The target was the lipoyl-binding domain of glycine cleavage system H protein from Synechocystis sp.: TATIGLSAFAVDELGDIVFVELPEEGDKVEFEQSMGAVESVKAASDLYSPVTGTVIEKNSALEDQPELLNQDPYGEEGWLIKVR

The starting binder was an antibody Fv: VH: QVQLVESGGGVVRPGRSLRLSCAASGFTFSSYDMNWVRQAPGKGLEWVAYIDSPNHDTYYRDSVKGRFTISRDDSKNTLYLQMNSLRTEDTAVYYCAREMLVEIGEFVINAAMDVWGLGTTVTVSS VL: DIVMTQSPLSLSVTPGEPASISCRSSQSLEINPYNARLDWYLQKPGHSPQLLIYLASKRASGVPDRFSGSGSGTEYTLKISRVEAEDVGVYYCMQGWDFPYTFGQGTKLEIK

Predicted starting complex, target first:
Amino acid sequence: TATIGLSAFAVDELGDIVFVELPEEGDKVEFEQSMGAVESVKAASDLYSPVTGTVIEKNSALEDQPELLNQDPYGEEGWLIKVR
Amino acid sequence: QVQLVESGGGVVRPGRSLRLSCAASGFTFSSYDMNWVRQAPGKGLEWVAYIDSPNHDTYYRDSVKGRFTISRDDSKNTLYLQMNSLRTEDTAVYYCAREMLVEIGEFVINAAMDVWGLGTTVTVSS
Amino acid sequence: DIVMTQSPLSLSVTPGEPASISCRSSQSLEINPYNARLDWYLQKPGHSPQLLIYLASKRASGVPDRFSGSGSGTEYTLKISRVEAEDVGVYYCMQGWDFPYTFGQGTKLEIK
């Protein structure tokens, strides 16, 4: 089981994040295949999974408040998903 | 200096309780998942419990489920293990250990236990 | 539970010579084509365990480059290119793929 967040470097490269799309709980994610998207004021990017597995939990708060990723990309508010 | 220090070990009779503490310093405790690992005298390492950083989800080995509770207080940089209904087979040195964060591509994930405490000894005997 | 099997369980090595320890898991530990959740720890006599290798092949901070890890799927190897006196202790592999995390039995390394 792994908790996945964006790296601080990736968040800094994107800038102010305005939109996040995450896979749903129960979805399968596969290495290097798109599992969602993130959009900032500068760019939009697909999220290509770093692992292969099944999503067991997603951080739904990010869909309402994507700026949490800028504040705490791995932690209470800014984590993305947990995968088995 | 990154450091973990366990305390709360002791000698108790079966059926009693102990609470272990692990004081963390030198790093942002709230950002890291944490583990308890034990080692019975003359035996190998045995994982006991895990608590994650984001929302404090917990996981246990089957032999301690319902008896042990892992918890954390991020404001005090402290990890806990409440051990109830202790048995002789729980006799061991108990270590707390930090789960490190590793970059894979543009992401970070939890991985290996990179920092360990010195251990605290729990002896359960009649 | 994922069963981890180490071999040998004991190893006696002349200083300066190589050593190799293997670890087999009851299922694949891979999380992607390049990474597996297999770690190696060393417990020196009288000390806490210390991390040597994570994700099968990556050296932890401060670990000398004479230590290397390799393997994939269900088979993994820790190699020490030139054993030094300070390498004495018990080596454990551990899987972090699924809870409960499980260790191998340990391999005791001694100097001849």
């Amino acid at each position: 089981t792994a908790t996945i967040g964006l790296s601080a470097f990736a968040v800094d490269e994107l800038g102010d994040i305005v939109f996040v799309e995450l896979p749903e709980e129960g979805d399968k994610v596969e290495f290097e295949q798109s599992m969602g998207a993130v959009e900032s004021v500068k760019a939009a990017s697909d999220l290509y999974s770093p692992v292969t597995g099944t999503v067991i939990e997603k951080n739904s708060a990010l869909e309402d408040q994507p700026e949490l990723l800028n504040q705490d990309p791995y932690g209470e508010e800014g984590w993305l998903i947990k995968v088995r | 200096q990154v450091q973990l220090v366990e305390s709360g070990g002791g000698v108790v009779r079966p059926g009693r309780s102990l609470r272990l503490s692990c004081a963390a310093s030198g790093f942002t405790f709230s950002s890291y998942d944490m583990n308890w690992v034990r080692q019975a005298p003359g035996k190998g390492l045995e994982w006991v419990a895990y608590i994650d950083s984001p929302n404090h989800d917990t996981y246990y080995r089957d032999s301690v489920k319902g008896r042990f509770t892992i918890s954390r207080d991020d404001s005090k940089n402290t990890l806990y293990l409440q051990m109830n209904s202790l048995r002789t087979e729980d006799t061991a040195v108990y270590y707390c250990a930090r789960e490190m964060l590793v970059e894979i591509g543009e992401f970070v994930i939890n991985a290996a236990m990179d920092v360990w405490g010195l251990g605290t000894t729990v002896t359960v005997s009649s | 539970d994922i069963v981890m099997t180490q071999s040998p369980l004991s190893l006696s090595v002349t200083p300066g010579e190589p050593a190799s320890i293997s670890c087999r898991s009851s299922q694949s530990l891979e999380i992607n084509p390049y990474n597996a959740r297999l770690d190696w720890y060393l417990q020196k006599p009288g000390h806490s365990p210390q991390l040597l290798i994570y994700l099968a092949s990556k050296r932890a901070s401060g670990v000398p480059d004479r230590f290397s890890g390799s393997g994939s799927g269900t088979e993994y190897t820790l190699k020490i290119s030139r054993v030094e006196a300070e390498d004495v202790g018990v080596y454990y592999c551990m899987q972090g793929w699924d809870f409960p995390y499980t260790f191998g039995q340990g391999t005791k390394l001694e100097i001849k």

Binder residues are marked HC (heavy chain) or LC (light chain) and numbered sequentially along each chain; unmarked residues belong to the target. All structures and binding changes here were predicted computationally, not observed in experiments.

The site consisted mostly of strands and loops. HC CDR3 lay along target Thr3 to Ser7, with HC Phe107 among hydrophobic side chains. HC CDR2 faced Glu57, Trp79 and Lys82, LC CDR1 met Phe31 and Pro50 to Thr52, and LC CDR3 reached Thr1. Each mutant was made from and compared with the reference, the best design so far.

## Mutant 1: LC 97

LC Trp97Asp raised predicted affinity and became the reference. Both residues made the same backbone hydrogen bond with target Thr1, so the contacts did not explain why a small acid did better than a bulky aromatic.

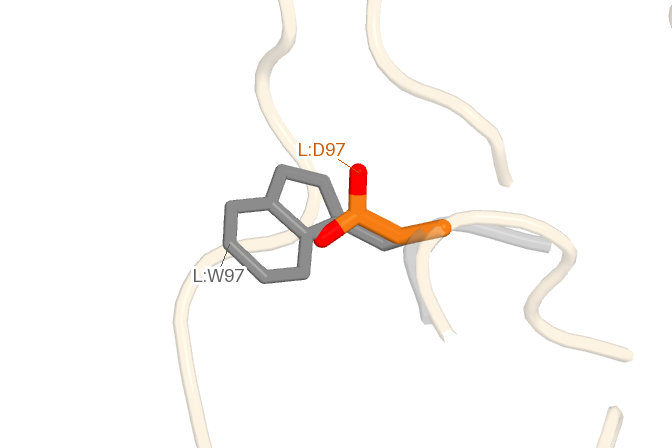
LC Trp97Asp, old side chain gray and new orange, with no target residue (blue in other close-ups) near enough to draw. Each close-up shows one of several predicted models, with close polar atoms joined by dashes; a bond that most other predictions lack is treated as absent in the text.

## Mutant 2: HC 101

HC Leu101Val left the modelled interaction about the same, and the reference stayed. The shorter valine still rested against target Tyr74, suggesting that either aliphatic side chain could serve there.

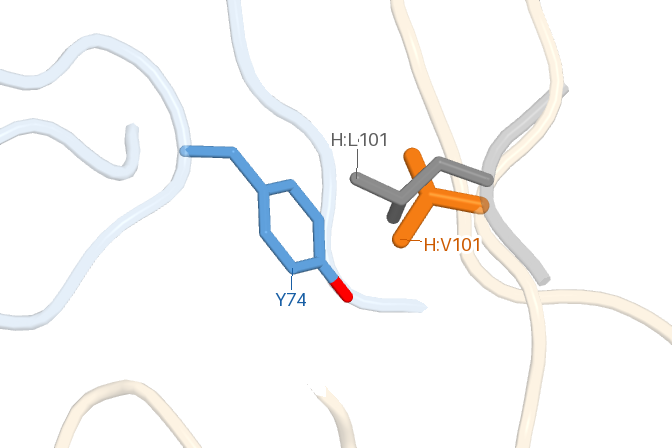
HC Leu101Val beside target Tyr74.

## Mutant 3: HC 31 and 55

With HC Ser31Asp/Asn55Tyr, predicted affinity was lower. HC Tyr55 leaned on Trp79 but gave up the asparagine's hydrogen bonds to Glu57 and Lys82. HC Ser31 had only grazed Tyr74, whereas its replacement put negative charge near Asp72. Lost bonds or repulsion could have been responsible.

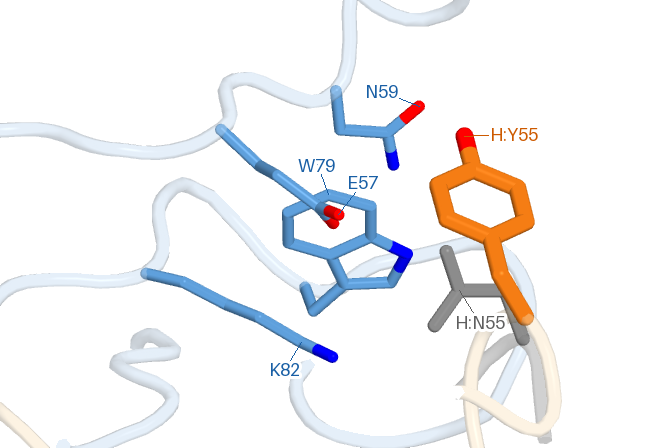
HC Asn55Tyr among target Glu57, Asn59, Trp79 and Lys82.

## Mutant 4: HC 31, LC 31

HC Ser31Gly/LC Ile31Pro made the modelled interaction much weaker. The glycine removed only a marginal contact. LC Ile31 had touched Val51 and formed a backbone hydrogen bond with Thr52; proline merely lay against Thr52, and LC Asn32 lost its bond to Pro50. Proline lacks an amide hydrogen and restricts the backbone, making it the likelier cause, though it was not tested alone.

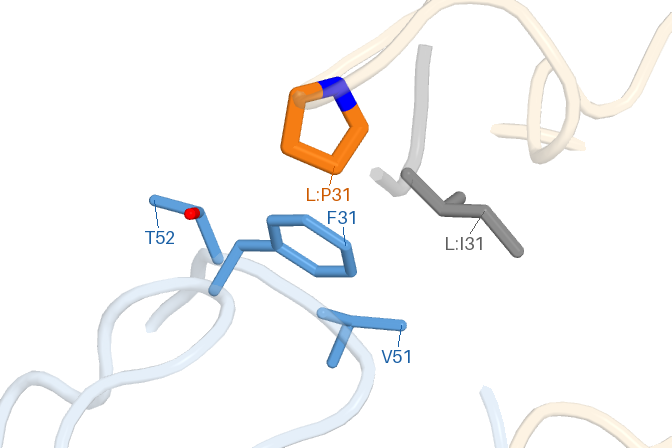
LC Ile31Pro near target Phe31, Val51 and Thr52, with the old binder overlaid on the new pose.

## Mutant 5: HC 54 and 55, LC 35

The modelled interaction got stronger with HC Pro54Arg/HC Asn55Thr/LC Asn35Asp, and all three edits entered the reference. Proline had touched Tyr74 and Trp79; the longer arginine also reached Thr3, Gly75 and Glu76, whose negative charge may have suited it. HC Thr55 kept a hydrogen bond to Lys82 while nestling against Glu57 and Trp79. Nearby, HC Asp52 gained a hydrogen bond to Thr3 and HC His56 one to Glu76. LC Asp35, like its predecessor, made no lasting contact. This pointed to HC CDR2 without isolating any edit.

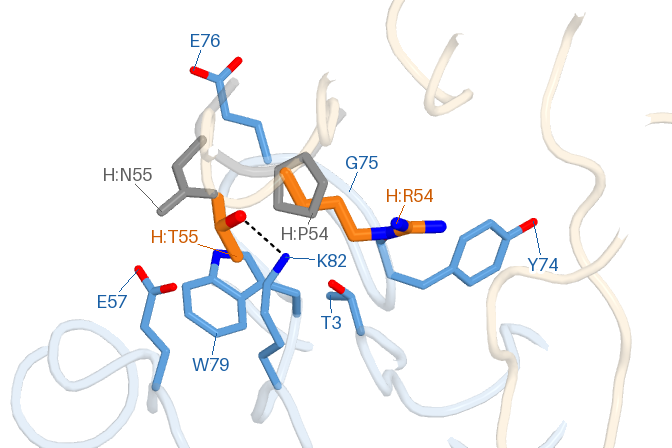
HC Pro54Arg/Asn55Thr with target Thr3, Glu57, Tyr74 to Glu76, Trp79 and Lys82.

## Mutant 6: HC 54, LC 37

HC Arg54Asp/LC Arg37Met was less likely to bind, by the model. HC Asp54 formed a salt bridge with Lys82 but kept only Trp79 from the arginine's broad footprint, and HC Thr55 lost its bond to Lys82. The LC edit removed faint contacts with Thr1 and Ala2. The new salt bridge apparently did not repay these losses.

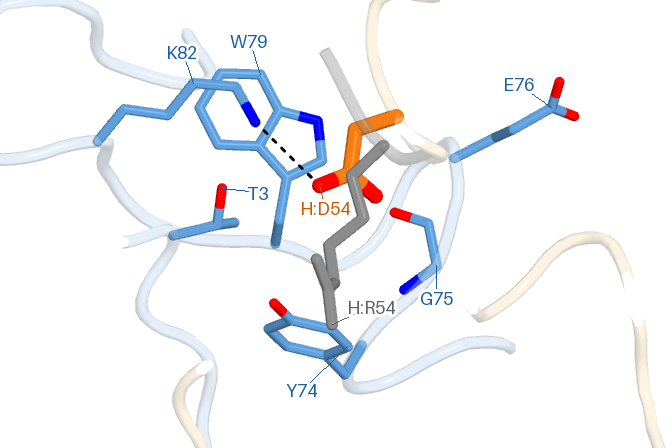
HC Arg54Asp with target Thr3, Tyr74 to Glu76, Trp79 and Lys82.

## Mutant 7: HC 107

HC Phe107Leu lowered predicted affinity. The ring had contacted Ile4, Leu6, Met35, Leu47, Tyr48, Pro50 and Leu80, while leucine reached only Ile4, Leu6 and Pro50. Both residues are hydrophobic, so the pocket probably rewarded the ring's size and shape.

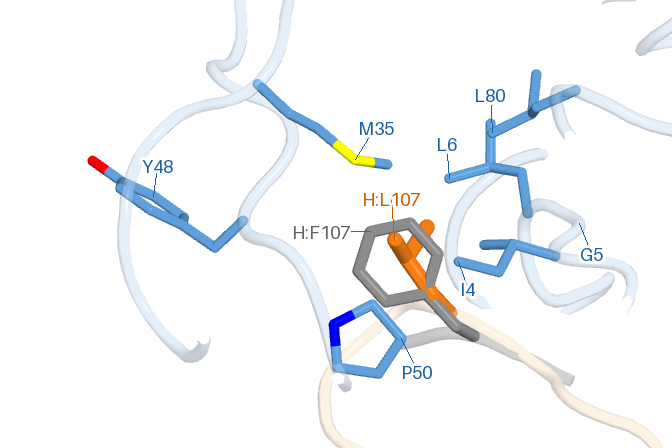
HC Phe107Leu amid target Ile4, Leu6, Met35, Tyr48, Pro50 and Leu80.

## Mutant 8: HC 55 and 106

HC Thr55Asp/Glu106Ile weakened the modelled interaction. HC Ile106 preserved the backbone bonds to Ser7 and added contact with Leu6. HC Asp55 traded threonine's packing for a salt bridge to Lys82, but sat close to acidic Glu57, and neighbouring bonds to Thr3 and Glu76 disappeared. Repulsion was a plausible cause, although the edits were not separated.

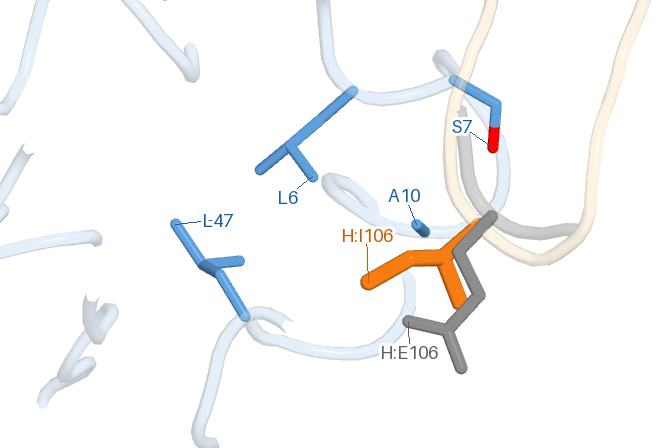
HC Glu106Ile beside target Leu6, Ser7, Ala10 and Leu47.

## Mutant 9: HC 107, LC 97

By the model, HC Phe107Pro/LC Asp97Glu was far less likely to bind. No reliable arrangement of the complex emerged, so the new contacts were unknown. Glutamate could in principle have kept the backbone bond to Thr1, whereas proline removed the pocket-filling ring and may have distorted the loop.

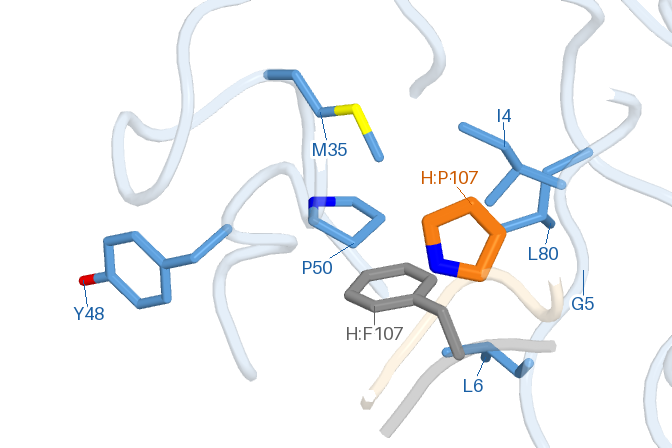
HC Phe107Pro overlaid on the earlier pose, with target Ile4, Leu6, Met35, Tyr48, Pro50 and Leu80.

## Mutant 10: HC 54 and 59, LC 33

For HC Arg54Gln/HC Tyr59Glu/LC Pro33Tyr, predicted affinity was much lower, and the binder could not be placed with confidence. The edits replaced the wide-reaching arginine, a tyrosine hydrogen-bonded to Lys82 and a rigid proline lying against Phe31. Their separate effects could not be told apart.

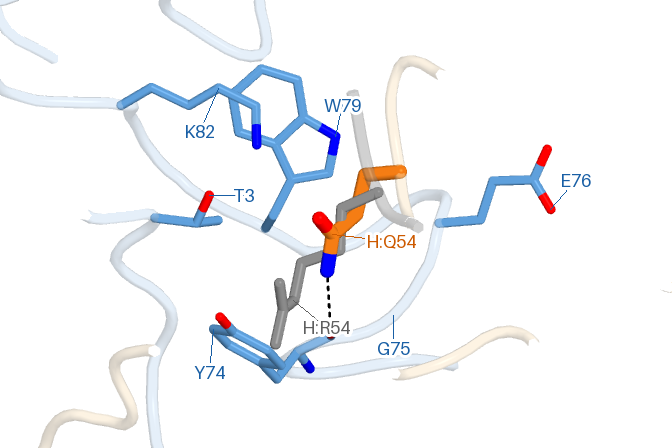
HC Arg54Gln with target Thr3, Tyr74 to Glu76, Trp79 and Lys82.

## Mutant 11: HC 101 and 106

HC Leu101Val/Glu106Asp made the modelled interaction much stronger and became the reference. Both positions kept their partners: Tyr74 for HC Val101, Ser7 and Ala10 for HC Asp106. Elsewhere, HC Val108 gained packing against Gly5 and HC Asn110 a backbone hydrogen bond to Tyr74, while HC Thr55 and HC Tyr59 lost bonds to Lys82.

The shorter side chains may have let HC CDR3 settle more closely. Since the valine alone had been neutral in an earlier background, the aspartate or the combination probably mattered.

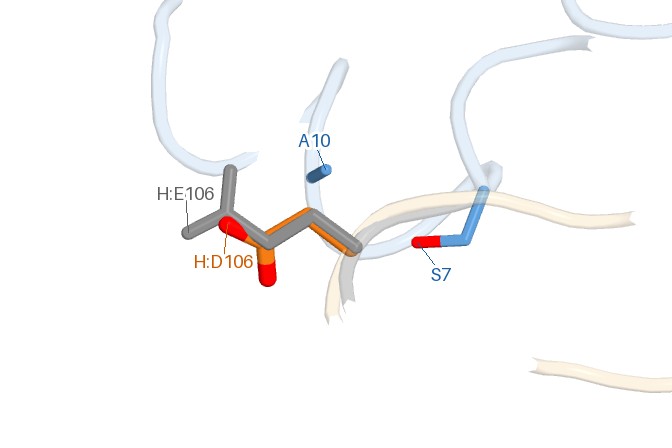
HC Glu106Asp beside target Ser7 and Ala10.

## Mutant 12: HC 108

After HC Val108Leu, predicted affinity was essentially unchanged, and valine was retained. Leucine lost the packing against Gly5 but kept the backbone bond to it, along with the Ser7 and Tyr74 contacts. There seemed to be room for an extra carbon, but no reward.

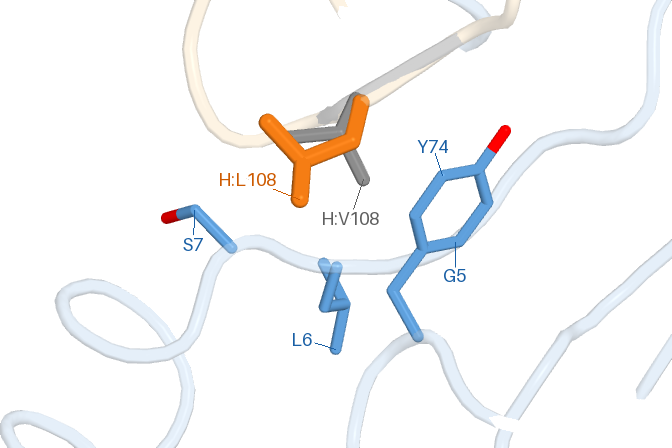
HC Val108Leu with target Gly5, Leu6, Ser7 and Tyr74.

## Mutant 13: LC 31

LC Ile31Leu was about as likely to bind, by the model, and was not carried forward. Unlike the earlier proline, leucine preserved both the Val51 contact and the backbone bond with Thr52. These appeared to matter more than where the side chain branched.

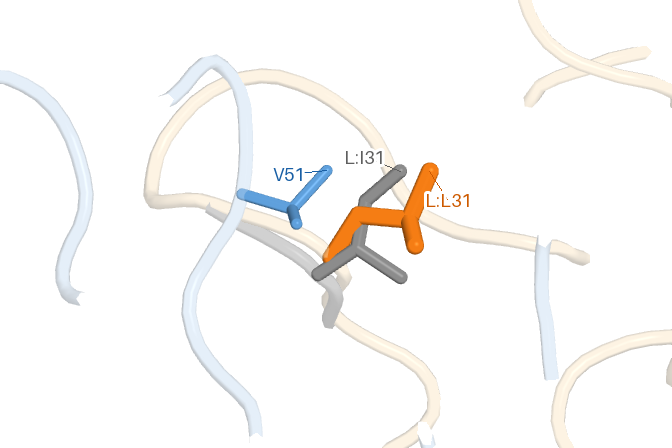
LC Ile31Leu beside target Val51.

## Mutant 14: HC 54 and 109, LC 98

HC Arg54Leu/HC Ile109Tyr/LC Asp98His gave a far weaker modelled interaction, with no dependable structure. HC Arg54 had bonded to the Tyr74 backbone, which a leucine side chain cannot do. HC Ile109 had fitted against Ala2 and Ile4, where tyrosine may have been too bulky. LC Asp98 had only brushed Thr1, but none of the edits could be ruled out.

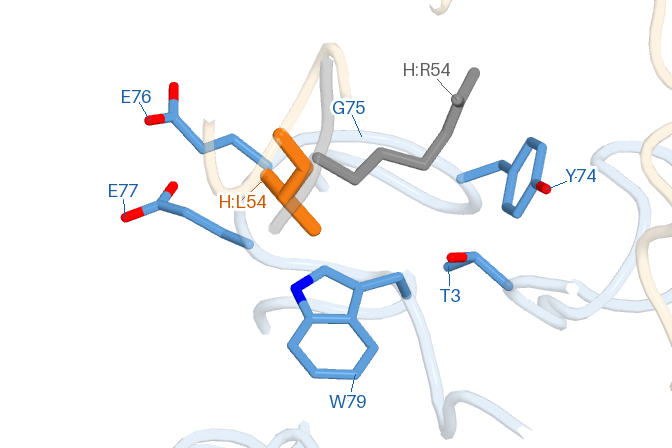
HC Arg54Leu overlaid on the earlier pose, with target Thr3, Tyr74 to Glu77 and Trp79.

## Mutant 15: HC 52 and 108

HC Asp52Arg/Val108Thr sharply lowered predicted affinity and left the binder's placement uncertain. HC Asp52 had made a hydrogen bond to Thr3 and a salt bridge with Lys82, so arginine would presumably have faced a like charge. Threonine also introduced a hydroxyl where valine had packed against Gly5, Ser7 and Tyr74.

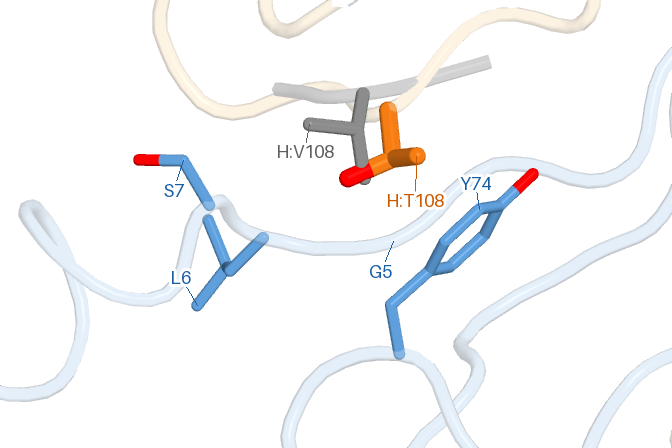
HC Val108Thr overlaid on the earlier pose, with target Gly5 to Ser7 and Tyr74.

## Mutant 16: HC 52 and 59, LC 98

The model rated HC Asp52Arg/HC Tyr59Trp/LC Asp98Glu much less likely to bind and found no convincing complex. HC Tyr59 and LC Asp98 had made only glancing contacts in the reference. Reversing the charge beside Lys82 was therefore again the leading suspect, though never tried alone.

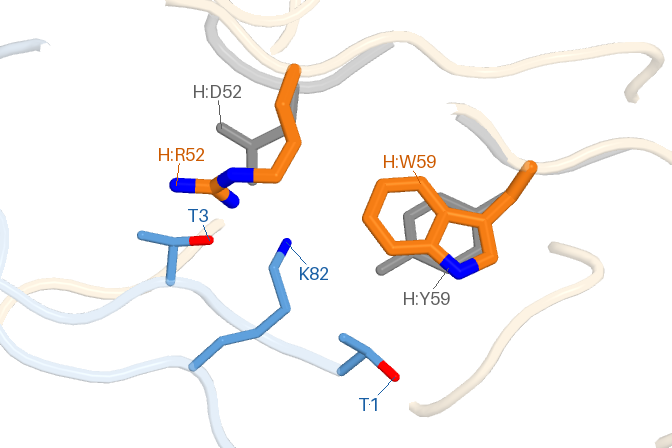
HC Asp52Arg/Tyr59Trp overlaid on the earlier pose, with target Thr1, Thr3 and Lys82.

## Mutant 17: HC 55

With HC Thr55Tyr, the modelled interaction got much weaker. Tyrosine still touched Glu57 and Trp79 but no longer Lys82, and the bonds from HC Asp52 to Thr3 and HC His56 to Glu76 were lost. The large ring probably displaced its neighbours, consistent with the decline in mutant 3, which also had tyrosine here.

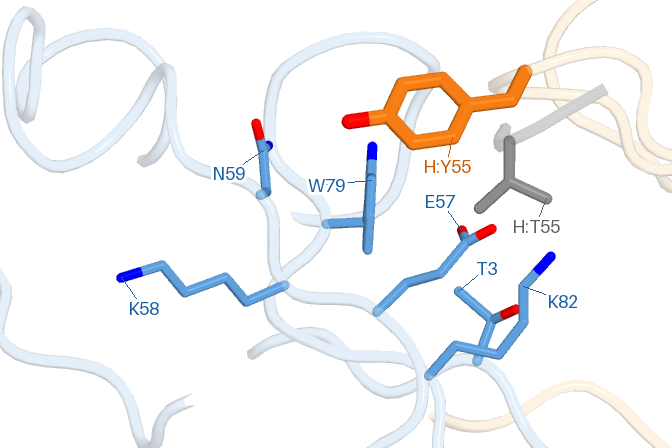
HC Thr55Tyr among target Thr3, Glu57 to Asn59, Trp79 and Lys82.

## Mutant 18: HC 52 and 109, LC 34

HC Asp52Thr/HC Ile109Glu/LC Tyr34Ile had far lower predicted affinity and no trustworthy bound position. The edits removed an acid paired with Lys82, put charge where isoleucine had met Ala2 and Ile4, and took an aromatic partner from Phe31. Any of these could have contributed.

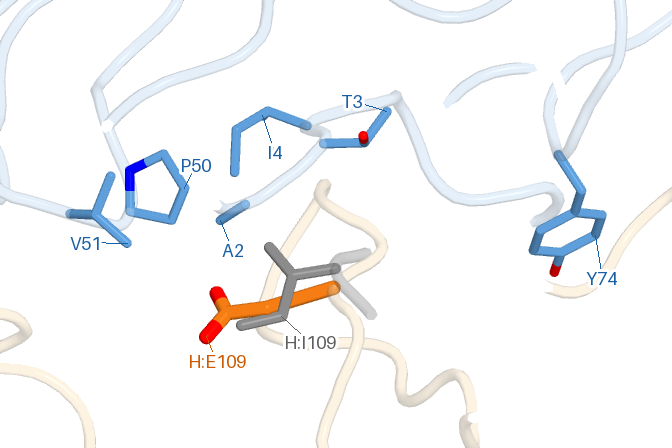
HC Ile109Glu with target Ala2 to Ile4, Pro50, Val51 and Tyr74.

## The design and its lessons

The best design was mutant 11, with predicted affinity far higher than at the start. It carried HC Pro54Arg/Asn55Thr/Leu101Val/Glu106Asp and LC Asn35Asp/Trp97Asp.

Its sequence was: VH: QVQLVESGGGVVRPGRSLRLSCAASGFTFSSYDMNWVRQAPGKGLEWVAYIDSRTHDTYYRDSVKGRFTISRDDSKNTLYLQMNSLRTEDTAVYYCAREMVVEIGDFVINAAMDVWGLGTTVTVSS VL: DIVMTQSPLSLSVTPGEPASISCRSSQSLEINPYDARLDWYLQKPGHSPQLLIYLASKRASGVPDRFSGSGSGTEYTLKISRVEAEDVGVYYCMQGDDFPYTFGQGTKLEIK

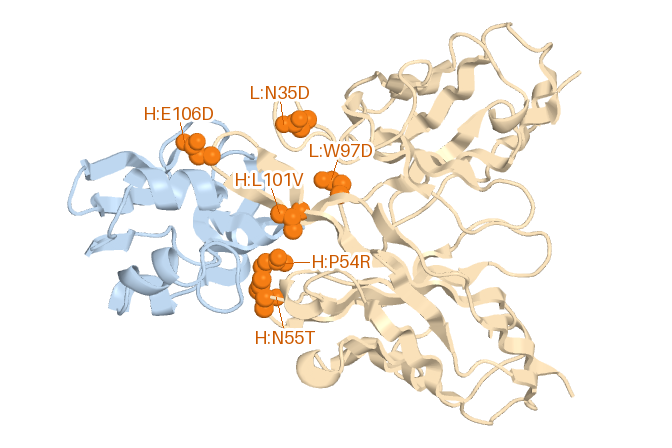
The final complex, target pale blue and binder pale orange, with side chains that differ from the start as orange spheres.

The predictions favored an HC CDR3 that hydrogen-bonded to the target backbone at Thr3, Gly5 and Ser7, with phenylalanine at HC 107 filling the hydrophobic pocket. Around it, the best combination had a short acid at HC 106 and aliphatic residues at HC 101, 108 and 109. In HC CDR2, they favored an acid at HC 52 facing Lys82, arginine at HC 54 spanning Tyr74 and Trp79, and a small, neutral polar residue at HC 55. At LC 31, either isoleucine or leucine supported the backbone bond with Thr52.

The clearest things to avoid, each shown by a single edit, were leucine at HC 107 and tyrosine at HC 55. Less directly, the combined mutants argued against proline at HC 107 or LC 31, positive charge at HC 52, replacing HC Arg54, an acid at HC 55 beside Glu57, and bulk or charge at HC 109.